Side-chain changes in a minibinder against a Chlamydomonas ubiquitin-like protein

The starting design is a three-helix minibinder that lies against a ubiquitin-like domain-containing protein from Chlamydomonas.

Target sequence: MELGNLESTRGAYQNTKQMEADEEQGDEVTLVLKLPDGAYEHRFKIGVTVAYVKLVIEKEHGLAMDKTLLKLNGKLLLDPFSLCDCQGVAAGLKIDVEVIRC

Starting design: EEIDYQKFKRYIRKMFRLIYRQKDEKEQIRVAKSLIRILKRQPEEVENEEWKIIILVMIEELEELLEELEEEAEEQ

Predicted complex (target, then binder):
């Protein structure tokens, strides 16, 4: 079952459903993903992480998530951040995000 | 000081959720490995010193999770 560290972040996740709600419900933002082959609009719940956005890019556009950098206004978006915590991101906006192979 | 503990725990929970949401253990392991690889390249790109420390802690948590996932897969 587990390794005896029930107070770890893993254990905390297993016992709460509220973190799931902010990634699946509520306000959305539209990202215009500027990939090497074109610009593509994707809507996301504002609480999803940058890592999740990269996974969506991988599944829909074939660009490996571990070879992808996302930039907003020249600033690197860090994978652990929720979109709503990124400067310049707000519900209802349409935001250009550069998708760079690395 | 610059990043509160509650926000840090929330980010770790979301990364764990992303991994556990994958359809099977093989995909969970692949995504965990990808996240670790990405995060290992980012500390030098980060201007905020406290964020550098947090990324390193996140890597440790994810490596521990990956080890558990790989052990569970070997028990099959």
């Amino acid at each position: 079952m587990e390794l005896g560290n029930l107070e770890s972040t893993r254990g905390a996740y297993q016992n709460t459903k509220q973190m799931e709600a902010d990634e699946e419900q509520g306000d959305e933002v539209t990202l215009v993903l500027k990939l090497p082959d074109g610009a593509y609009e994707h809507r996301f719940k504002i609480g999803v992480t940058v890592a999740y956005v990269k996974l969506v890019i991988e599944k829909e556009h074939g660009l490996a998530m571990d070879k992808t950098l996302l930039k907003l206004n020249g600033k690197l978006l860090l994978d652990p951040f929720s979109l709503c915590d990124c400067q310049g991101v707000a519900a209802g906006l349409k935001i250009d995000v550069e998708v760079i192979r690395c | 000081e610059e990043i509160d503990y509650q926000k840090f725990k929330r980010y770790i929970r979301k990364m764990f959720r992303l991994i556990y949401r994958q359809k099977d253990e093989k995909e969970q392991i692949r995504v965990a490995k990808s996240l670790i690889r990405i995060l290992k390249r980012q500390p030098e790109e980060v201007e905020n010193e406290e964020w550098k420390i947090i990324i390193l802690v996140m890597i440790e948590e994810l490596e521990e999770l990956l080890e558990e996932l790989e052990e569970e897969a070997e028990e099959q």

The binder's first two helices meet a nonpolar stretch formed by the target's A51, Y52, L55, M65 and the loop from L76 to F81. Around it, basic binder side chains pair with the target's D22, E58 and D66. The third helix reaches the target's P80 and F81 and, farther along, its R10. All structures and effects on binding described here come from computational prediction, with no laboratory measurement. Mutations refer to the binder, and each mutant is compared with the parent, the best design up to that point.

The mutant carrying M15I, S34H and M58G shows a large predicted loss. In the parent, both methionines rest against the target's P80, and S34 lies against its M65 and D66. The mutant cannot be placed on the target with confidence. Lost cover over the proline, crowding by histidine and a helix weakened by glycine are all possible causes, and the starting design remains the parent.

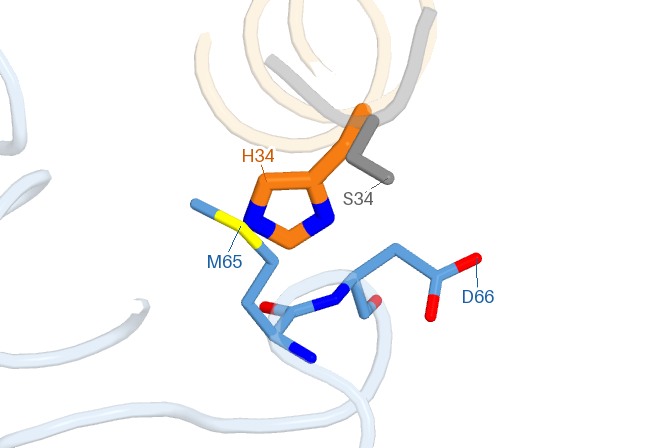
S34H beside the target's M65 and D66, with the old side chain in gray, the new one in orange and target residues in blue. Dashes in these pictures mark polar contacts in a single prediction; the description keeps to bonds found in a majority of the models.

L39M increases predicted affinity. Both side chains touch the target's P80 from the second helix, so the gain comes without a change of partner. The longer, unbranched methionine may fit more closely around the proline ring. This mutant becomes the parent.

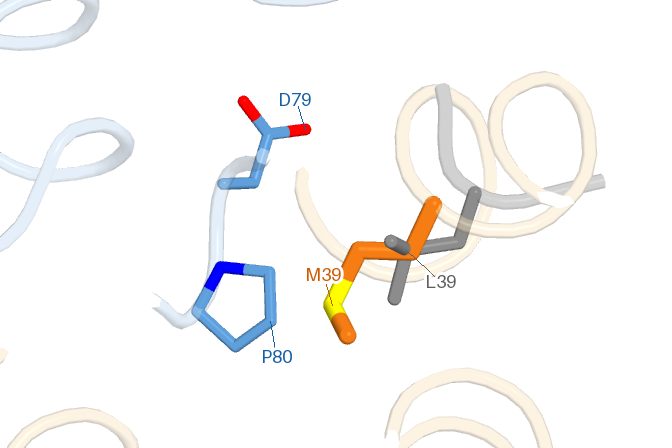
L39M with the target's D79 and P80.

Y11Q together with E61L ranks higher. Tyrosine lay across the target's P80, F81 and S82 and hydrogen-bonded to its D85, whereas glutamine hydrogen-bonds to the P80 backbone and to S82. On the third helix, leucine gives up glutamate's hydrogen bond to the target's T9 for nonpolar contact with its L6. Each new side chain suits its neighbours chemically, but their contributions cannot be separated. Both are carried forward.

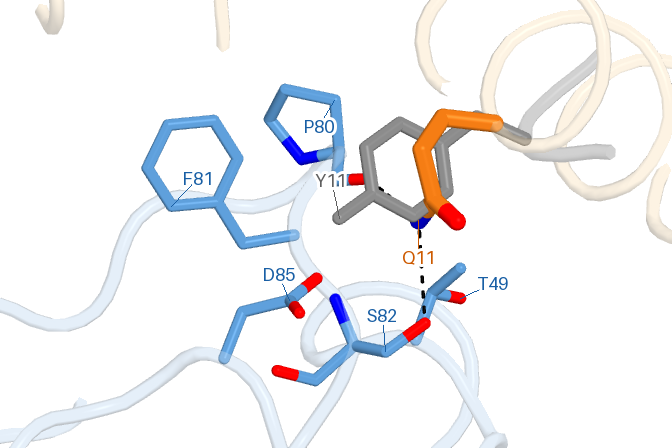
Y11Q among the target's T49, P80, F81, S82 and D85.

With F16E and E64H, predicted affinity is essentially unchanged. F16 only grazed the target's T9 and Y13, and glutamate finds no lasting partner. Position 64 exchanges faint contact with the target's L3 and L6 for equally faint contact with its E7. Both sites appear peripheral, and the parent is retained.

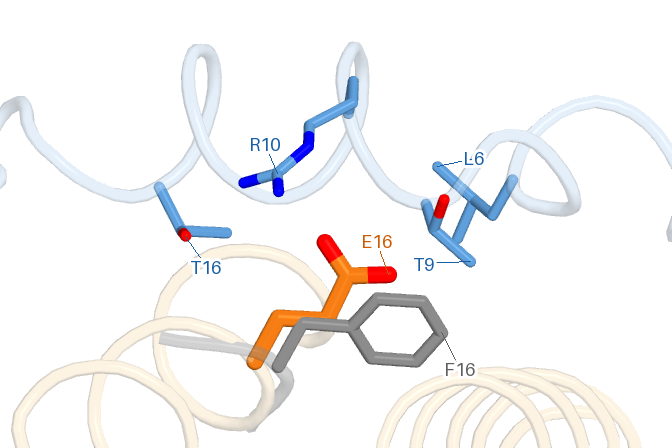
F16E near the target's L6, T9, R10 and T16.

The combination of R10A, R13A and R30K is inferior by the score and is discarded. The binder's R10 touched the target's E20 and its R13 formed a salt bridge there, and neither alanine keeps that contact. Lysine at position 30 only brushes the target's E58, with which arginine had formed a salt bridge. Weaker pairing with the acidic surface is a plausible cause, though no single mutation can be blamed.

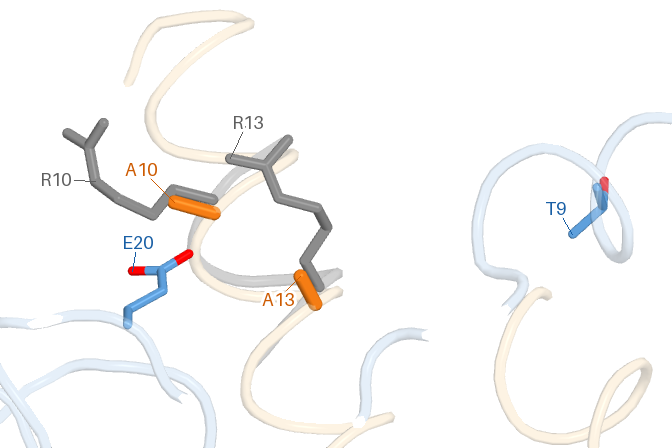
R13A and R10A with the target's T9 and E20.

R17L with S34T gives a predicted loss. Position 17 moves from the target's Q18 and M19 to its T16 and E20, while the binder's R10, R13 and K14 all lose contact with that glutamate. Threonine keeps serine's contacts with the target's M65 and D66. Leucine may suit the acidic surroundings poorly, or the branched threonine may be less comfortable in the helix. Neither is kept.

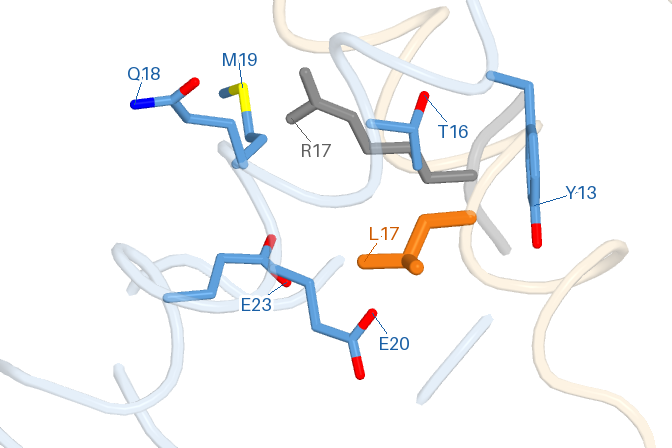
R17L among the target's Y13, T16, Q18, M19, E20 and E23.

W51D alone ranks level with the parent. Tryptophan leaned on the target's F81, and the much smaller aspartate touches both L78 and F81, while the binder's Q11 loses its hydrogen bonds to the target. A large aromatic ring thus seems unnecessary here, but the parent keeps it for want of a gain.

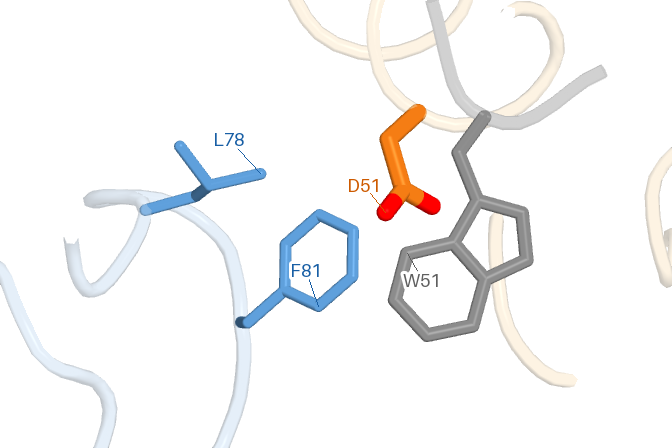
W51D beside the target's L78 and F81.

R13I and Y20F leave the prediction about where it was and are not adopted. Isoleucine trades the salt bridge with the target's E20 for contact with its Y13. Phenylalanine stays against that tyrosine and also reaches the target's R10. The binder's R13 salt bridge and Y20 hydroxyl both appear dispensable in this combination.

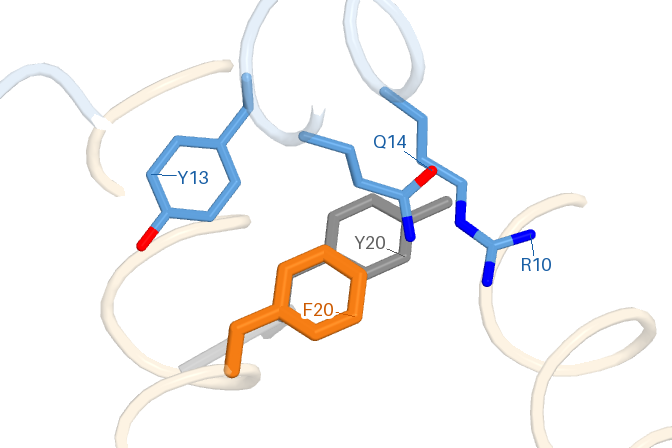
Y20F with the target's R10, Y13 and Q14.

For Q42H, E68S and E72D together, there is neither a predicted gain nor a loss. Histidine reproduces glutamine's contacts, lying against the target's L78 and D79 and hydrogen-bonding to both the backbone and side chain of D79. The shorter residues at 68 and 72 no longer reach the target's R10, apparently at little cost. The parent stands.

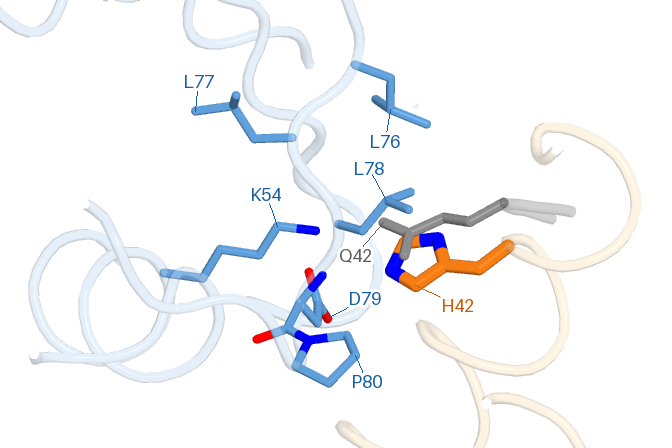
Q42H with the target's K54 and its loop residues L76, L77, L78, D79 and P80.

The mutant combining Q42E, W51D and I54V is superior by the score. Glutamate keeps the hydrogen bond to the backbone of the target's D79 and adds a salt bridge with its K54 and contact with its L76, although it brings a like charge close to D79. D51 again touches the target's L78 and F81, and V54 grazes F81, where isoleucine had no lasting contact. Since W51D alone was neutral, the gain probably involves one or both of the other mutations. All three enter the new parent.

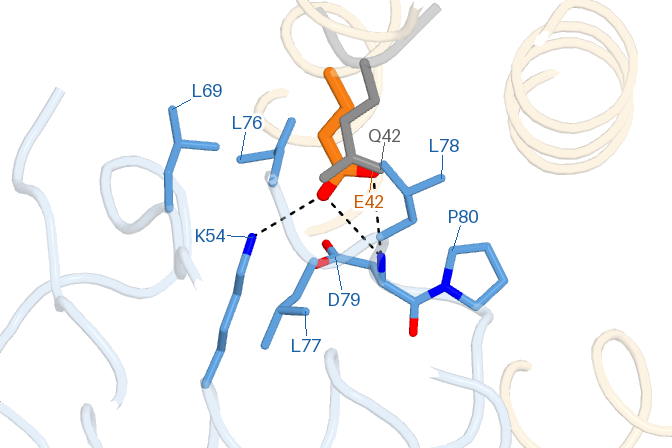
Q42E among the target's K54, L69, L76, L77, L78, D79 and P80.

Y20V makes no appreciable difference to predicted affinity. Valine still meets the target's Y13, which suggests that this contact does not need a second aromatic ring. The parent keeps its tyrosine.

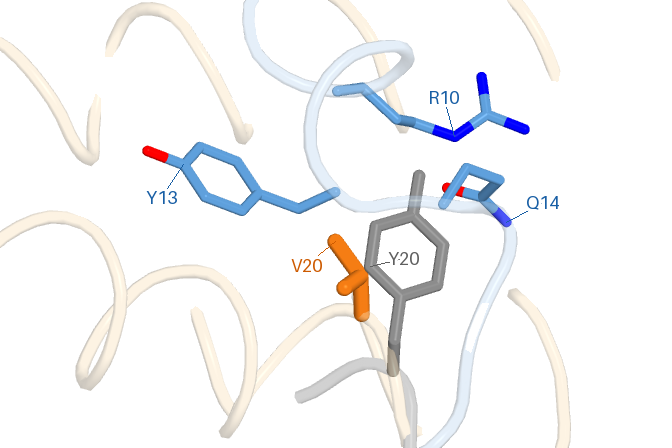
Y20V near the target's R10, Y13 and Q14.

F16N paired with E42H ranks alongside the parent and is set aside. Asparagine loses the contact with the target's A12 and only skims its T9. Histidine gives up the salt bridge to the target's K54, but replaces the like-charge approach to D79 with a hydrogen bond and keeps the other loop contacts. These effects may offset each other, so the salt bridge cannot be considered essential.

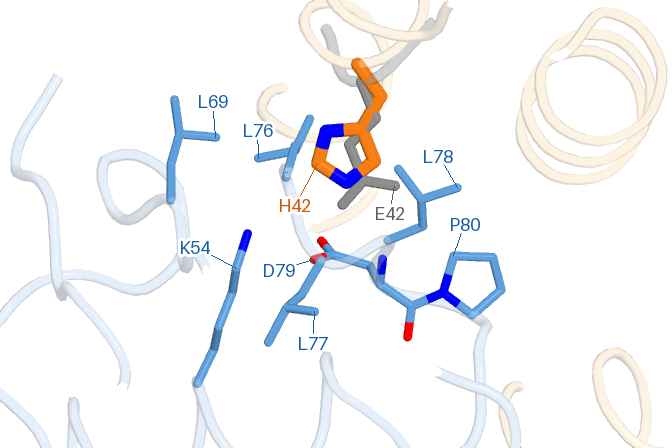
E42H among the target's K54, L69, L76, L77, L78, D79 and P80.

Predicted affinity holds steady with R10K, Y20M and E72N. Lysine reaches the target's E20 and forms a salt bridge with its D22, where this parent's arginine had no persistent contact. Methionine leaves the target's Y13 and lightly touches T16, and asparagine loses the salt bridge to the target's R10. These outlying contacts seem exchangeable, and the parent is unchanged.

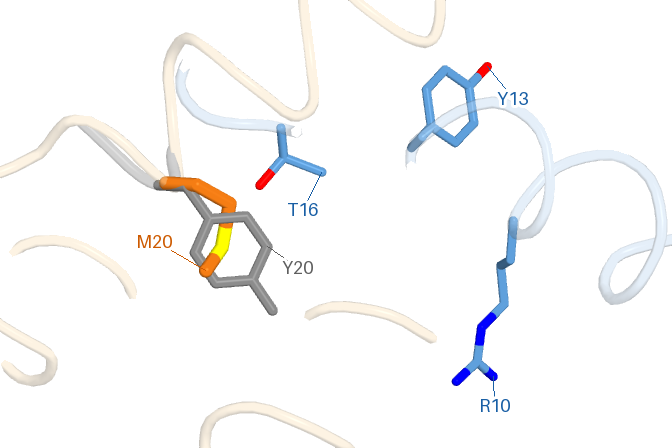
Y20M with the target's R10, Y13 and T16.

R41E with D51Q ranks far lower and is rejected. R41 lay against the target's C102 and D51 against its L78 and F81, but the binder now takes a different pose in which neither position stays in contact. Position 51 has accepted residues as unlike as tryptophan and aspartate, so the charge reversal at 41 is the likelier cause. An acid there could be repelled by the target's nearby D66, although the mutation is not tested alone.

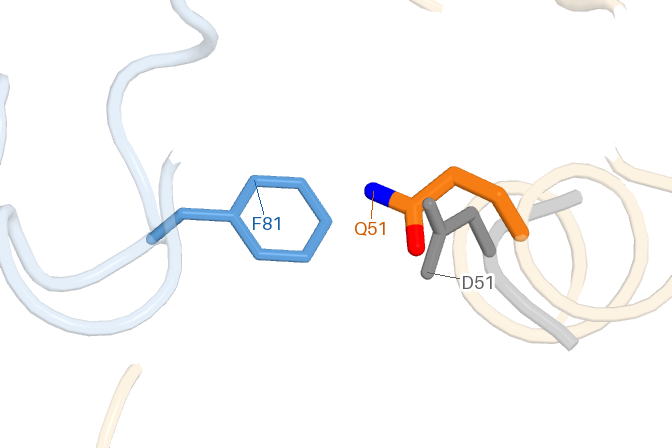
D51Q and the target's F81, with the old binder laid onto the new pose.

Predicted affinity decreases sharply with R37Q, E42D and E45A. In the parent, these positions form salt bridges with the target's D66, K54 and K71, respectively. None of the replacements holds on to the target, the pose shifts, and the binder's K14 loses the target's D22 and E23. Aspartate may be too short to reach the backbone of the target's D79, as glutamine, histidine and glutamate all do, but the other two mutations could matter as much. The parent is retained.

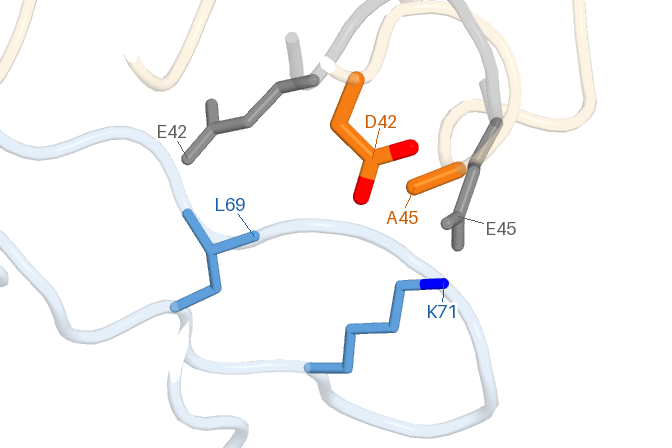
E42D and E45A with the target's L69 and K71, the old binder being laid onto the new pose.

L61Q is equivalent to the parent by the score and is not carried forward. Leucine rested on the target's L3, while glutamine makes only glancing contact with L3 and L6. A nonpolar residue is apparently not required here, which cautions against crediting the earlier predicted gain to leucine's packing.

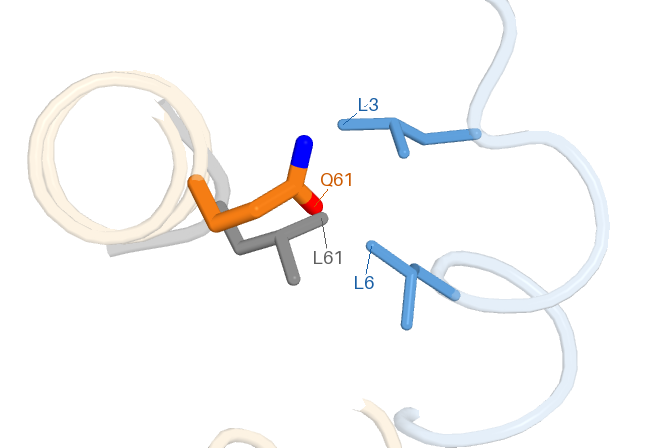
L61Q beside the target's L3 and L6.

D51E, E64Q and L65Q together produce no clear change in rank. The longer glutamate keeps contact with the target's L78 and F81 and adds a salt bridge to its K75. Position 64 remains away from the target, and position 65 loses a faint touch with its T9. The added ion pair brings no evident benefit, perhaps because it is exposed to water, and the parent stays.

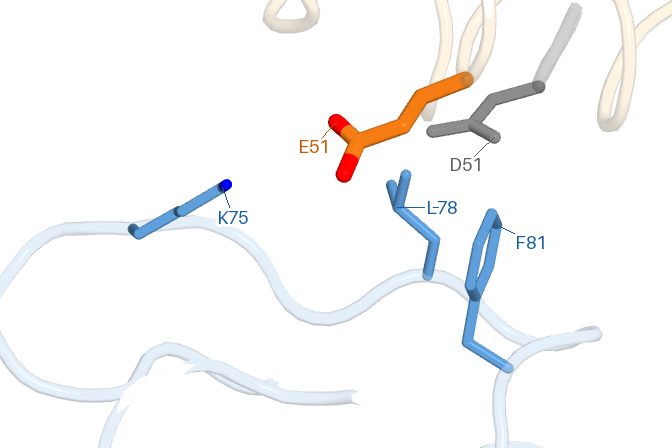
D51E with the target's K75, L78 and F81.

The predicted effect of F8L with E45D is negligible. Position 8 moves from the target's M1 to its L6, keeping a nonpolar partner. The shorter aspartate loses the salt bridge with the target's K71 and just grazes its L76, so that bridge alone is unlikely to hold the pose. Neither mutation is adopted.

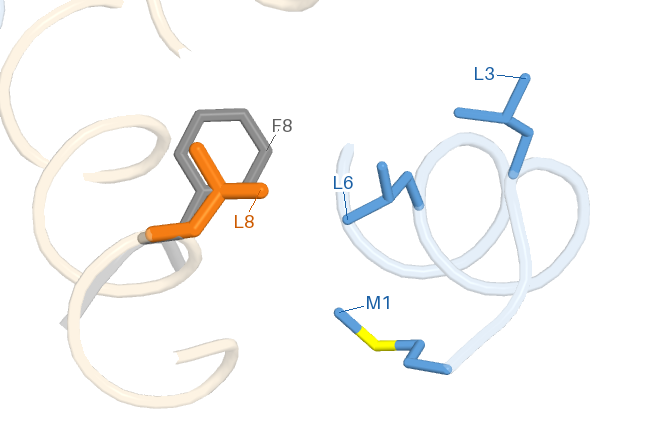
F8L near the target's M1, L3 and L6.

Q11R and E72D rank about the same as the parent. Arginine keeps glutamine's contact with the target's P80, extends to F81 and forms a salt bridge with D85, which the binder's K7 ceases to touch. Aspartate at 72 falls short of the target's R10. The contacts gained and lost may roughly balance, and the parent is kept.

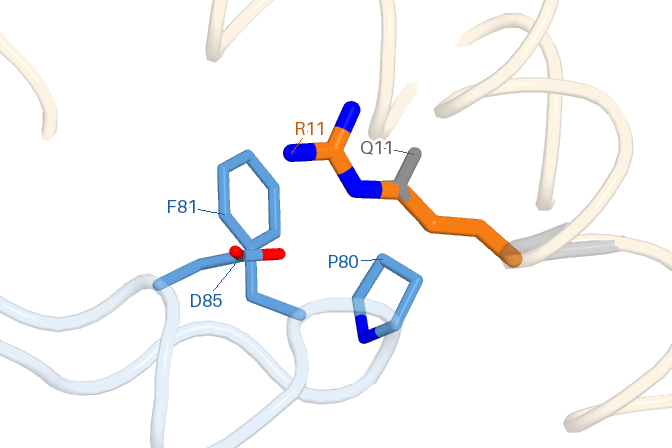
Q11R with the target's P80, F81 and D85.

The best design overall is therefore the starting sequence with Y11Q, L39M, Q42E, W51D, I54V and E61L. It ranks far higher than the start, and its interface is predicted with confidence.

Final design: EEIDYQKFKRQIRKMFRLIYRQKDEKEQIRVAKSLIRIMKREPEEVENEEDKIVILVMIELLEELLEELEEEAEEQ

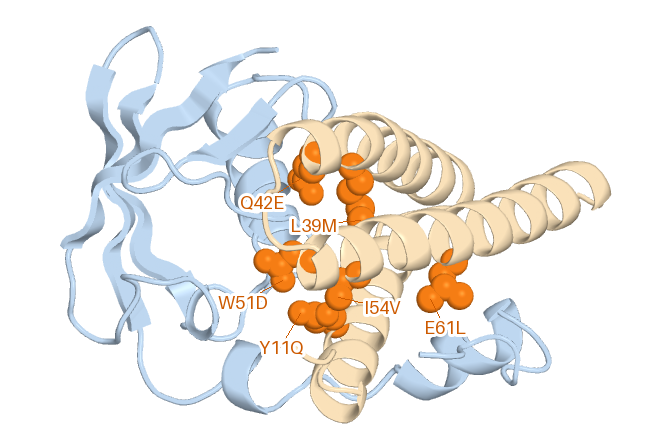
The final complex, with the target in pale blue, the binder in pale orange and the side chains that differ from the start as orange spheres.

The predictions favor a binder that surrounds the target's L78 to F81 loop with nonpolar side chains. The binder's M15, M39, I55 and M58 converge on the target's P80, and methionine in place of leucine at 39 is the only predicted gain traced to a single mutation. The binder's L18 and L35 extend this surface over the target's A51, Y52, L55 and M65, though neither is varied. Position 42 appears to need a polar side chain long enough to reach the backbone of the target's D79, such as glutamate, histidine or glutamine. At position 11, glutamine and arginine both serve.

Around this centre, the favored designs keep basic residues at binder positions 14, 30, 37 and 41, along the side of the target bearing D22, E58 and D66, and a small serine at 34. Binder positions 16, 20, 61, 64, 68 and 72 tolerate varied side chains, and extra salt bridges at the rim bring no clear predicted gain. The changes to avoid are those that thin the cover over the target's P80, enlarge position 34, shorten position 42, reverse the charge at 41 or remove several arginines at once. Each of these warnings rests on mutants with more than one mutation, so it is firmer for the combination than for any single residue.